The target is a thioredoxin family protein from Gemmatimonadota.

Target sequence: MTDVTAGPDLGAYWKNAFSWDDYLNREVQQNADLWKSLYGRAAVSDAARERANGLGGSWRILVISEDWCGDAFNTVPVMARLAEGVPGIELRVAKRDENLELMDAFLTNGSRSIPIAIVLREDDTVAGHWGPRPPELQEFVLSEKKKGERPVEEIYKDVRTWYARDRGETTVRQILDIIAAA

Starting minibinder sequence: SKAEKIAQYLIDNGDVEELKELFGIGNDLIIFYYYNDYNQEEGIDEDLTDEDFEEIVEAFFAKQ

In silico complex, binder last:
Amino acid sequence: MTDVTAGPDLGAYWKNAFSWDDYLNREVQQNADLWKSLYGRAAVSDAARERANGLGGSWRILVISEDWCGDAFNTVPVMARLAEGVPGIELRVAKRDENLELMDAFLTNGSRSIPIAIVLREDDTVAGHWGPRPPELQEFVLSEKKKGERPVEEIYKDVRTWYARDRGETTVRQILDIIAAA
Amino acid sequence: SKAEKIAQYLIDNGDVEELKELFGIGNDLIIFYYYNDYNQEEGIDEDLTDEDFEEIVEAFFAKQ
């Protein structure tokens, strides 16, 4: 007998999702060196780790990701470092294109945008989700595209610089804000 | 050298003033993005070491 619930069975998707190690080292193929290099340099501040420990609880972060996605390789490695540094946080990764029913439960303005970090409680309920970008970066990108004054390539160079300056601090803070409000 | 070629690539394809600012505060993460593009264009499959980053930044400033 199959246990059928309304919407996607998040517990099942969690169980089938890749550990970070398997995702990074076996599943990522496109941009593999960049993924590994960004993970190698990724770090979570002492302040963020202290905050996360102080919040307590047990959380599972189910990430929807693909290896070709620039927002993904700029943020997911930092999420992995957060989980590594905080005993109450565990992270796993599901590929978007192998999990379209899951993806379609977490659309961004009707689009299958990634990465999405789904914050799960111990009972598989959703505390919230994060992604695909920090809102302030998304507002910047949309504003620049609307102006139409620069080639798209120049806008994406600014996005890379934004992530390089931020070093994942905003992503970590916003994920911890979700946990804090749970 | 490898470092000089990559530093020249950064100068040719990057925003030099932004790169000076980042490298000046010890933030060399942006090199990964340009190196990934450089590898595709040159057909190279080599990883950067920590020493490579230092050499690239040195070569970058030497070309100023």

All structures and effects on binding here are a prediction model's presumably reasonable guesses, not measurements.

What happens on changing Asp47 to Met, in a loop of the binder? Predicted binding stays about the same. Asp47 sits near the target's Asp33, another negative charge, and Met replaces that pairing with a packing contact. Removing the likely repulsion seems to count for little here, and the starting sequence remains the working design.

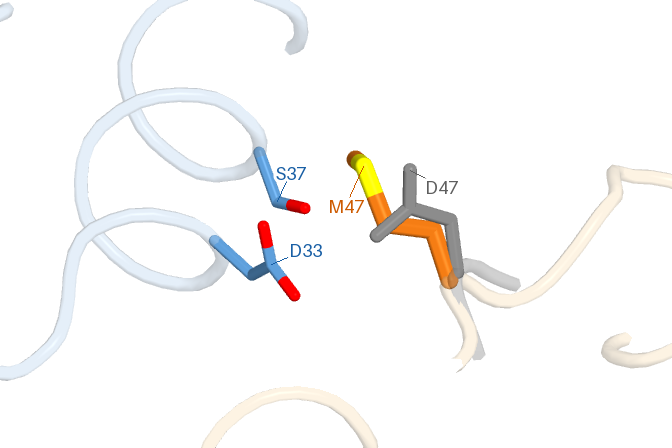
Asp47 to Met, with the old side chain in gray, the new one in orange and target residues Asp33 and Ser37 in blue. Here and below, any dashes link polar atoms that lie close in one sampled model; the text follows the consensus of the predictions, so the two can differ.

How does Tyr34 to Met, in the binder's third helix, fare? It is predicted to diminish binding and is set aside. Tyr34 only grazes the target's Lys157, yet the mutant cannot be placed on the target with confidence. So light a contact does not explain the loss.

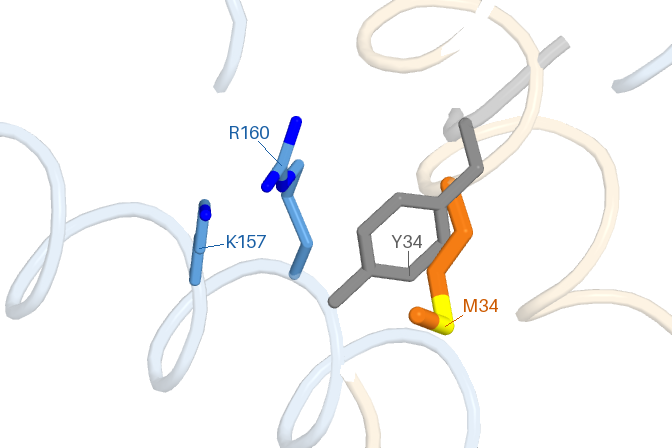
Tyr34 to Met, shown with the target's Lys157 and Arg160.

What does Asp47 to Gln do in the loop? Expected affinity hardly moves, so the working design keeps Asp. Like Met, Gln drops the negative charge and rests against the target's Asp33. In this setting, neither a polar nor a nonpolar neutral replacement offers an advantage.

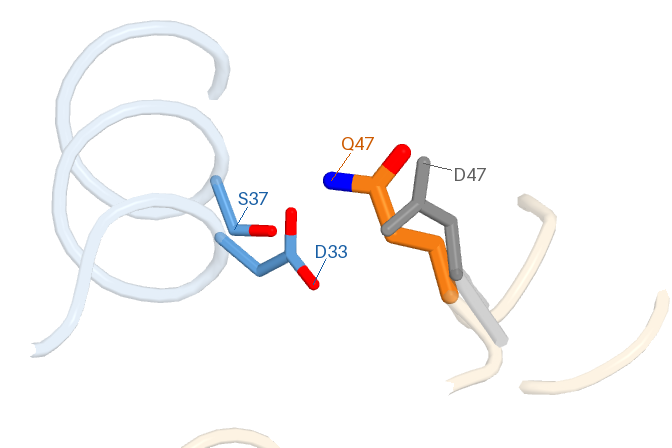
Asp47 to Gln, with target residues Asp33 and Ser37.

What follows from Asn39 to Lys, in the third helix? Predicted binding is much stronger, and this mutant becomes the working design. Asn39 has no steady partner on the target, whereas the longer, positively charged Lys forms a salt bridge with the target's Asp33. That pairing appears to more than make up for a lost contact between the binder's Ile30 and the target's Arg160.

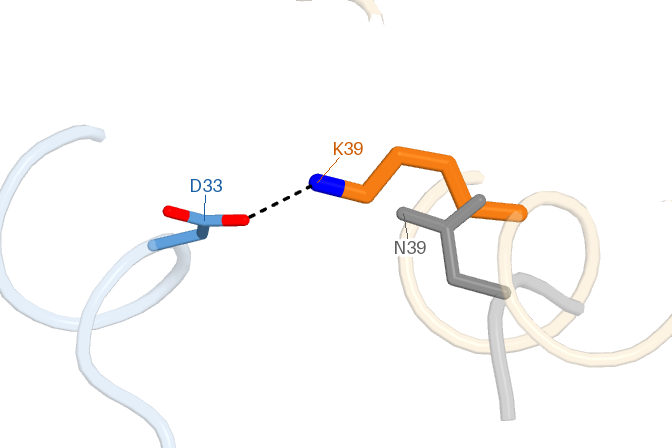
Asn39 to Lys, beside the target's Asp33.

How does the design respond to Tyr34 to Pro? The mutation is expected to reduce affinity sharply, and it is dropped. In the working design, Tyr34 now lies against the target's Arg160, but with Pro no reliable bound arrangement emerges. Proline lacks the backbone NH that a helix uses for hydrogen bonding, so it may distort the third helix as well as remove the ring.

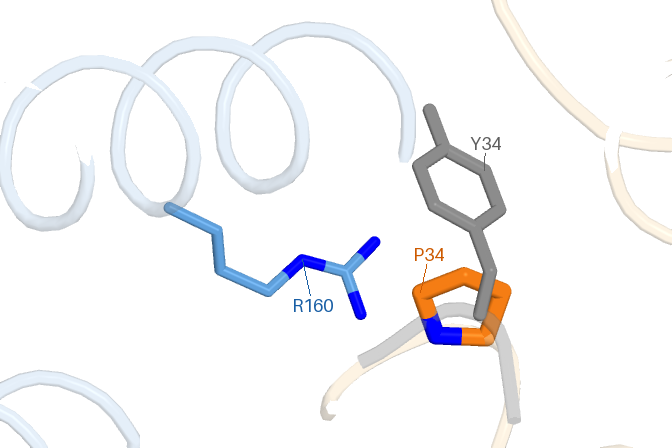
Tyr34 to Pro, with the target's Arg160.

What about Leu22 to Tyr, in the binder's second helix? Predicted binding is far weaker, so Leu stays. Leu22 nestles against the target's Arg165, while the mutant's position on the target is uncertain. The larger, rigid ring may not fit the space that leucine fills.

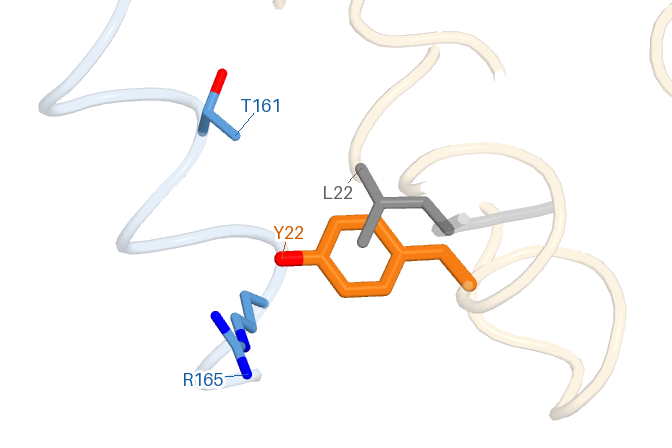
Leu22 to Tyr, with target residues Thr161 and Arg165.

What is the effect of Tyr33 to Phe, in the third helix? It is predicted to diminish binding greatly and is not kept. Tyr33 lies among the target's Leu34, Leu38, Asn74 and Arg160 and hydrogen bonds to Asn74. Phe keeps all that packing and adds the target's Phe73, but loses the hydrogen bond. Since the two side chains differ only by a hydroxyl, that bond is probably an important anchor.

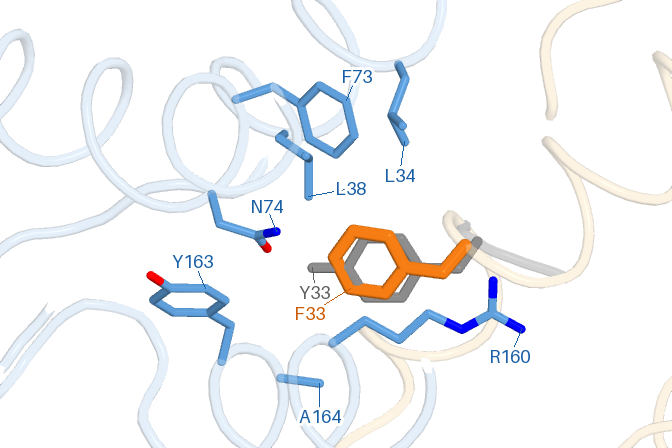
Tyr33 to Phe, among target residues including Leu34, Leu38, Phe73, Asn74 and Arg160.

Where does Phe53 to Tyr, in the binder's fourth helix, lead? Predicted binding is weaker, and the working design is unchanged. Either ring leans on the target's Arg41, but contacts shift elsewhere. The binder's Phe32 trades target Arg41 for Leu34, its Tyr33 trades target Leu34 for Ala164, and its Lys39 loses the salt bridge to Asp33. The added hydroxyl may nudge the binder into a less favorable fit.

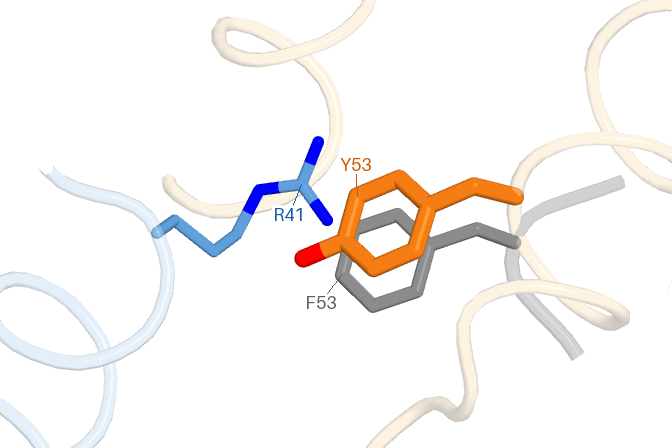
Phe53 to Tyr, beside the target's Arg41.

What does Asp47 to Met do with Lys39 in place? This time it is predicted to boost binding, and it joins the working design. Met again replaces a like-charge pairing with packing against the target's Asp33, and the binder's Asn36 gains a hydrogen bond to the target's Asn31. Lys39 may hold this region where Met becomes useful: the value of a mutation can depend on its neighbors.

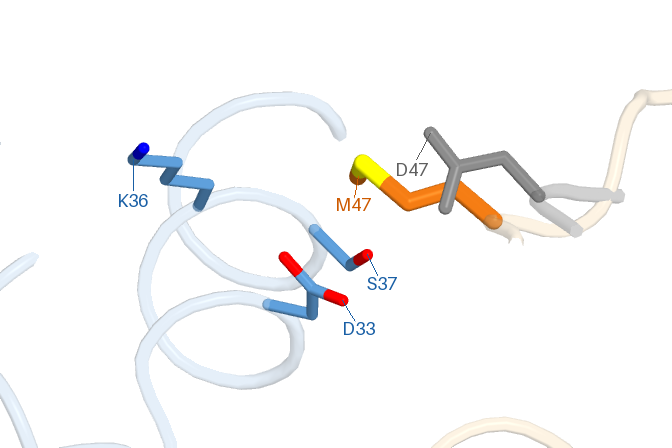
Asp47 to Met, with target residues Asp33, Lys36 and Ser37.

How does Asp50 to Glu, in the fourth helix, compare? It is expected to reduce affinity, so Asp is retained. Both acids form a salt bridge with the target's Arg41, but the mutant's Tyr34 loses contact with the target's Arg160. Accommodating the extra methylene of Glu may shift the binder.

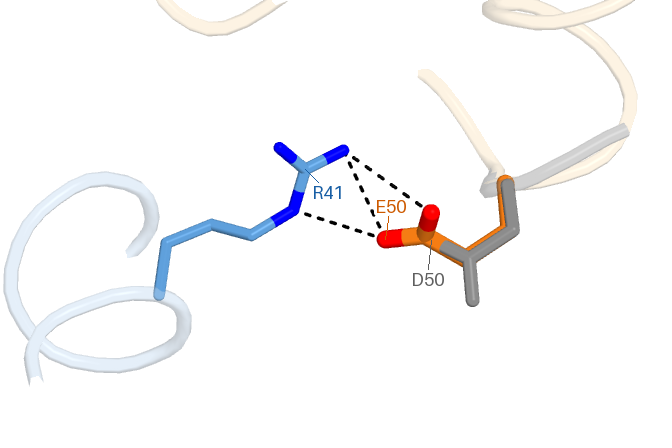
Asp50 to Glu, with the target's Arg41.

What comes of Leu22 to Trp? Predicted binding is much weaker, and the mutant is discarded. In place of leucine's contact with target Arg165, Trp meets target Arg160, Thr161 and Ala164 and hydrogen bonds to Thr161. Meanwhile the binder's Glu18 loses its own bond to Thr161, and its Asn13 loses a backbone hydrogen bond with target Lys157. As with Tyr, a bulky ring here seems to disturb the fit.

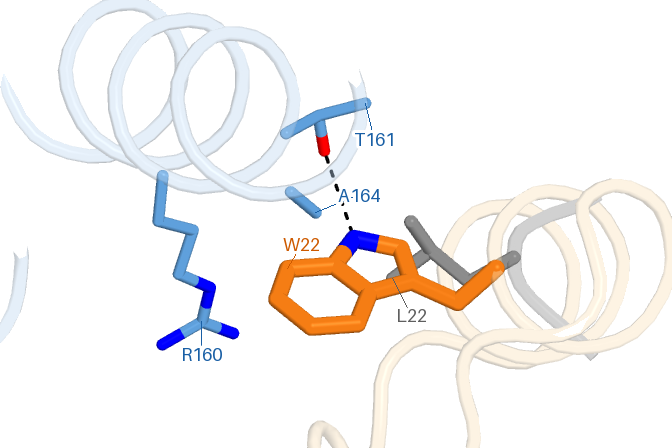
Leu22 to Trp, with the old binder laid onto the new pose and target residues Arg160, Thr161 and Ala164 drawn.

What changes with Asp37 to Asn, in the third helix? The mutation is expected to reduce affinity greatly and is left behind. Asp37 forms a salt bridge with the target's Arg160, while Asn, similar in size but neutral, finds no lasting contact. The binder's Glu18 and Tyr34 also lose their respective links to target Thr161 and Arg160. The charge is probably what matters.

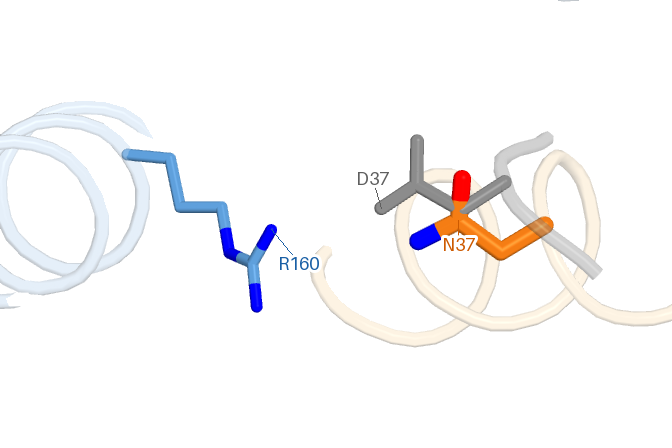
Asp37 to Asn, beside the target's Arg160.

How does Phe32 to Tyr, in the same helix, turn out? It is predicted to diminish binding steeply, so Phe remains. Both rings sit against the target's Ser37 and Arg41, and Tyr even adds a hydrogen bond to Arg41. The binder's Tyr34 does lose touch with target Arg160, but the contacts do not readily explain so large a drop.

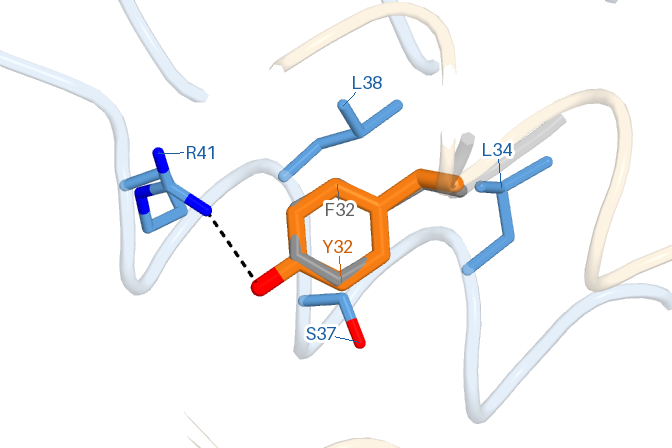
Phe32 to Tyr, with target residues Leu34, Ser37, Leu38 and Arg41.

And Phe53 to Met? This mutation is expected to enhance affinity, and it is carried into the working design. Phe53 by now only brushes the target's Arg41, as does Met. Elsewhere the binder's Met47 gains contact with target Lys36, while its Asn13 loses the backbone hydrogen bond with target Lys157. A flexible side chain may let the binder settle better than either Phe or Tyr allows.

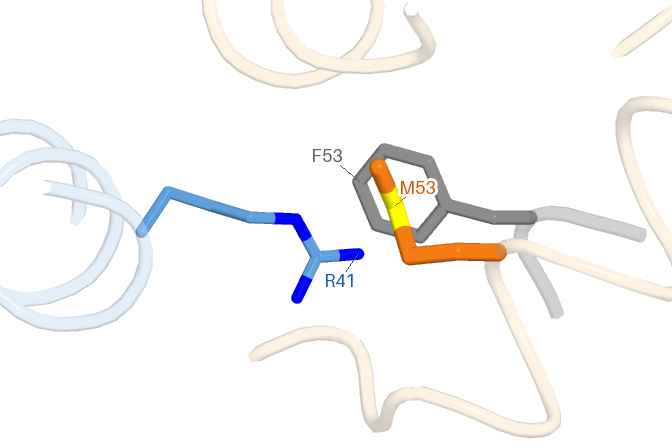
Phe53 to Met, with the target's Arg41.

What results from Asp28 to Gln, at the start of the third helix? Predicted binding is essentially unchanged, and Asp is kept. The salt bridge with the target's Arg41 becomes a hydrogen bond. A neutral partner may suffice because the binder's Asp50 also offers that arginine a negative charge.

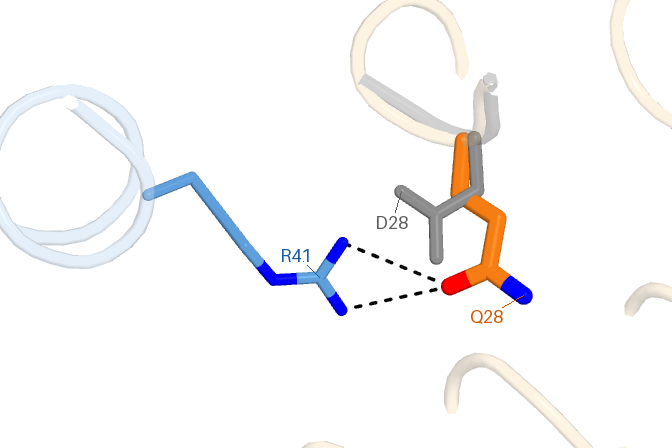
Asp28 to Gln, beside the target's Arg41.

The best design overall combines Asn39 to Lys, Asp47 to Met and Phe53 to Met. Its predicted binding is far stronger than that of the starting sequence, and its interface is modelled with confidence.

Final sequence: SKAEKIAQYLIDNGDVEELKELFGIGNDLIIFYYYNDYKQEEGIDEMLTDEDMEEIVEAFFAKQ

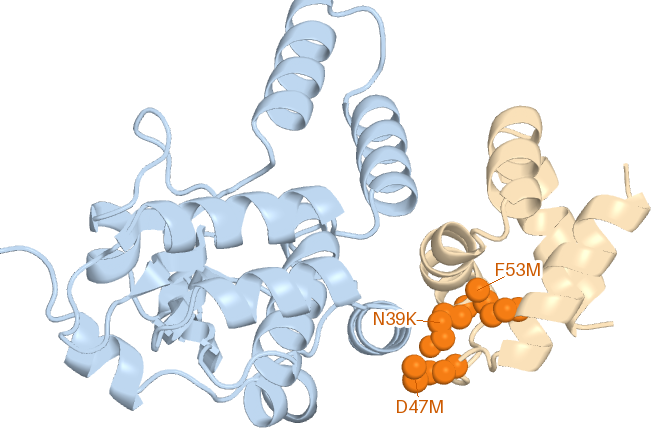
The whole final complex, with the target in pale blue, the binder in pale orange and the side chains that differ from the start as orange spheres.

The predictions favor a binder whose third helix carries much of the interface: Tyr33 with its hydroxyl bonded to target Asn74, Phe32 against target Ser37 and Arg41, and a positive Lys39 facing target Asp33. They also favor keeping the binder's aromatic Tyr34 and acidic Asp37, although neither is among the final model's steady contacts. Around that helix, the binder does best with a compact Leu22 against target Arg165, a short acid at position 50 for target Arg41, and flexible, nonpolar Met at 53 and, alongside Lys39, at 47. Binder position 28 accepts Asp or Gln. The changes to avoid in the binder are large rings at 22, Met or Pro at 34, a neutral amide at 37, a longer acid at 50, removing the hydroxyl at 33, and adding one at 32 or 53.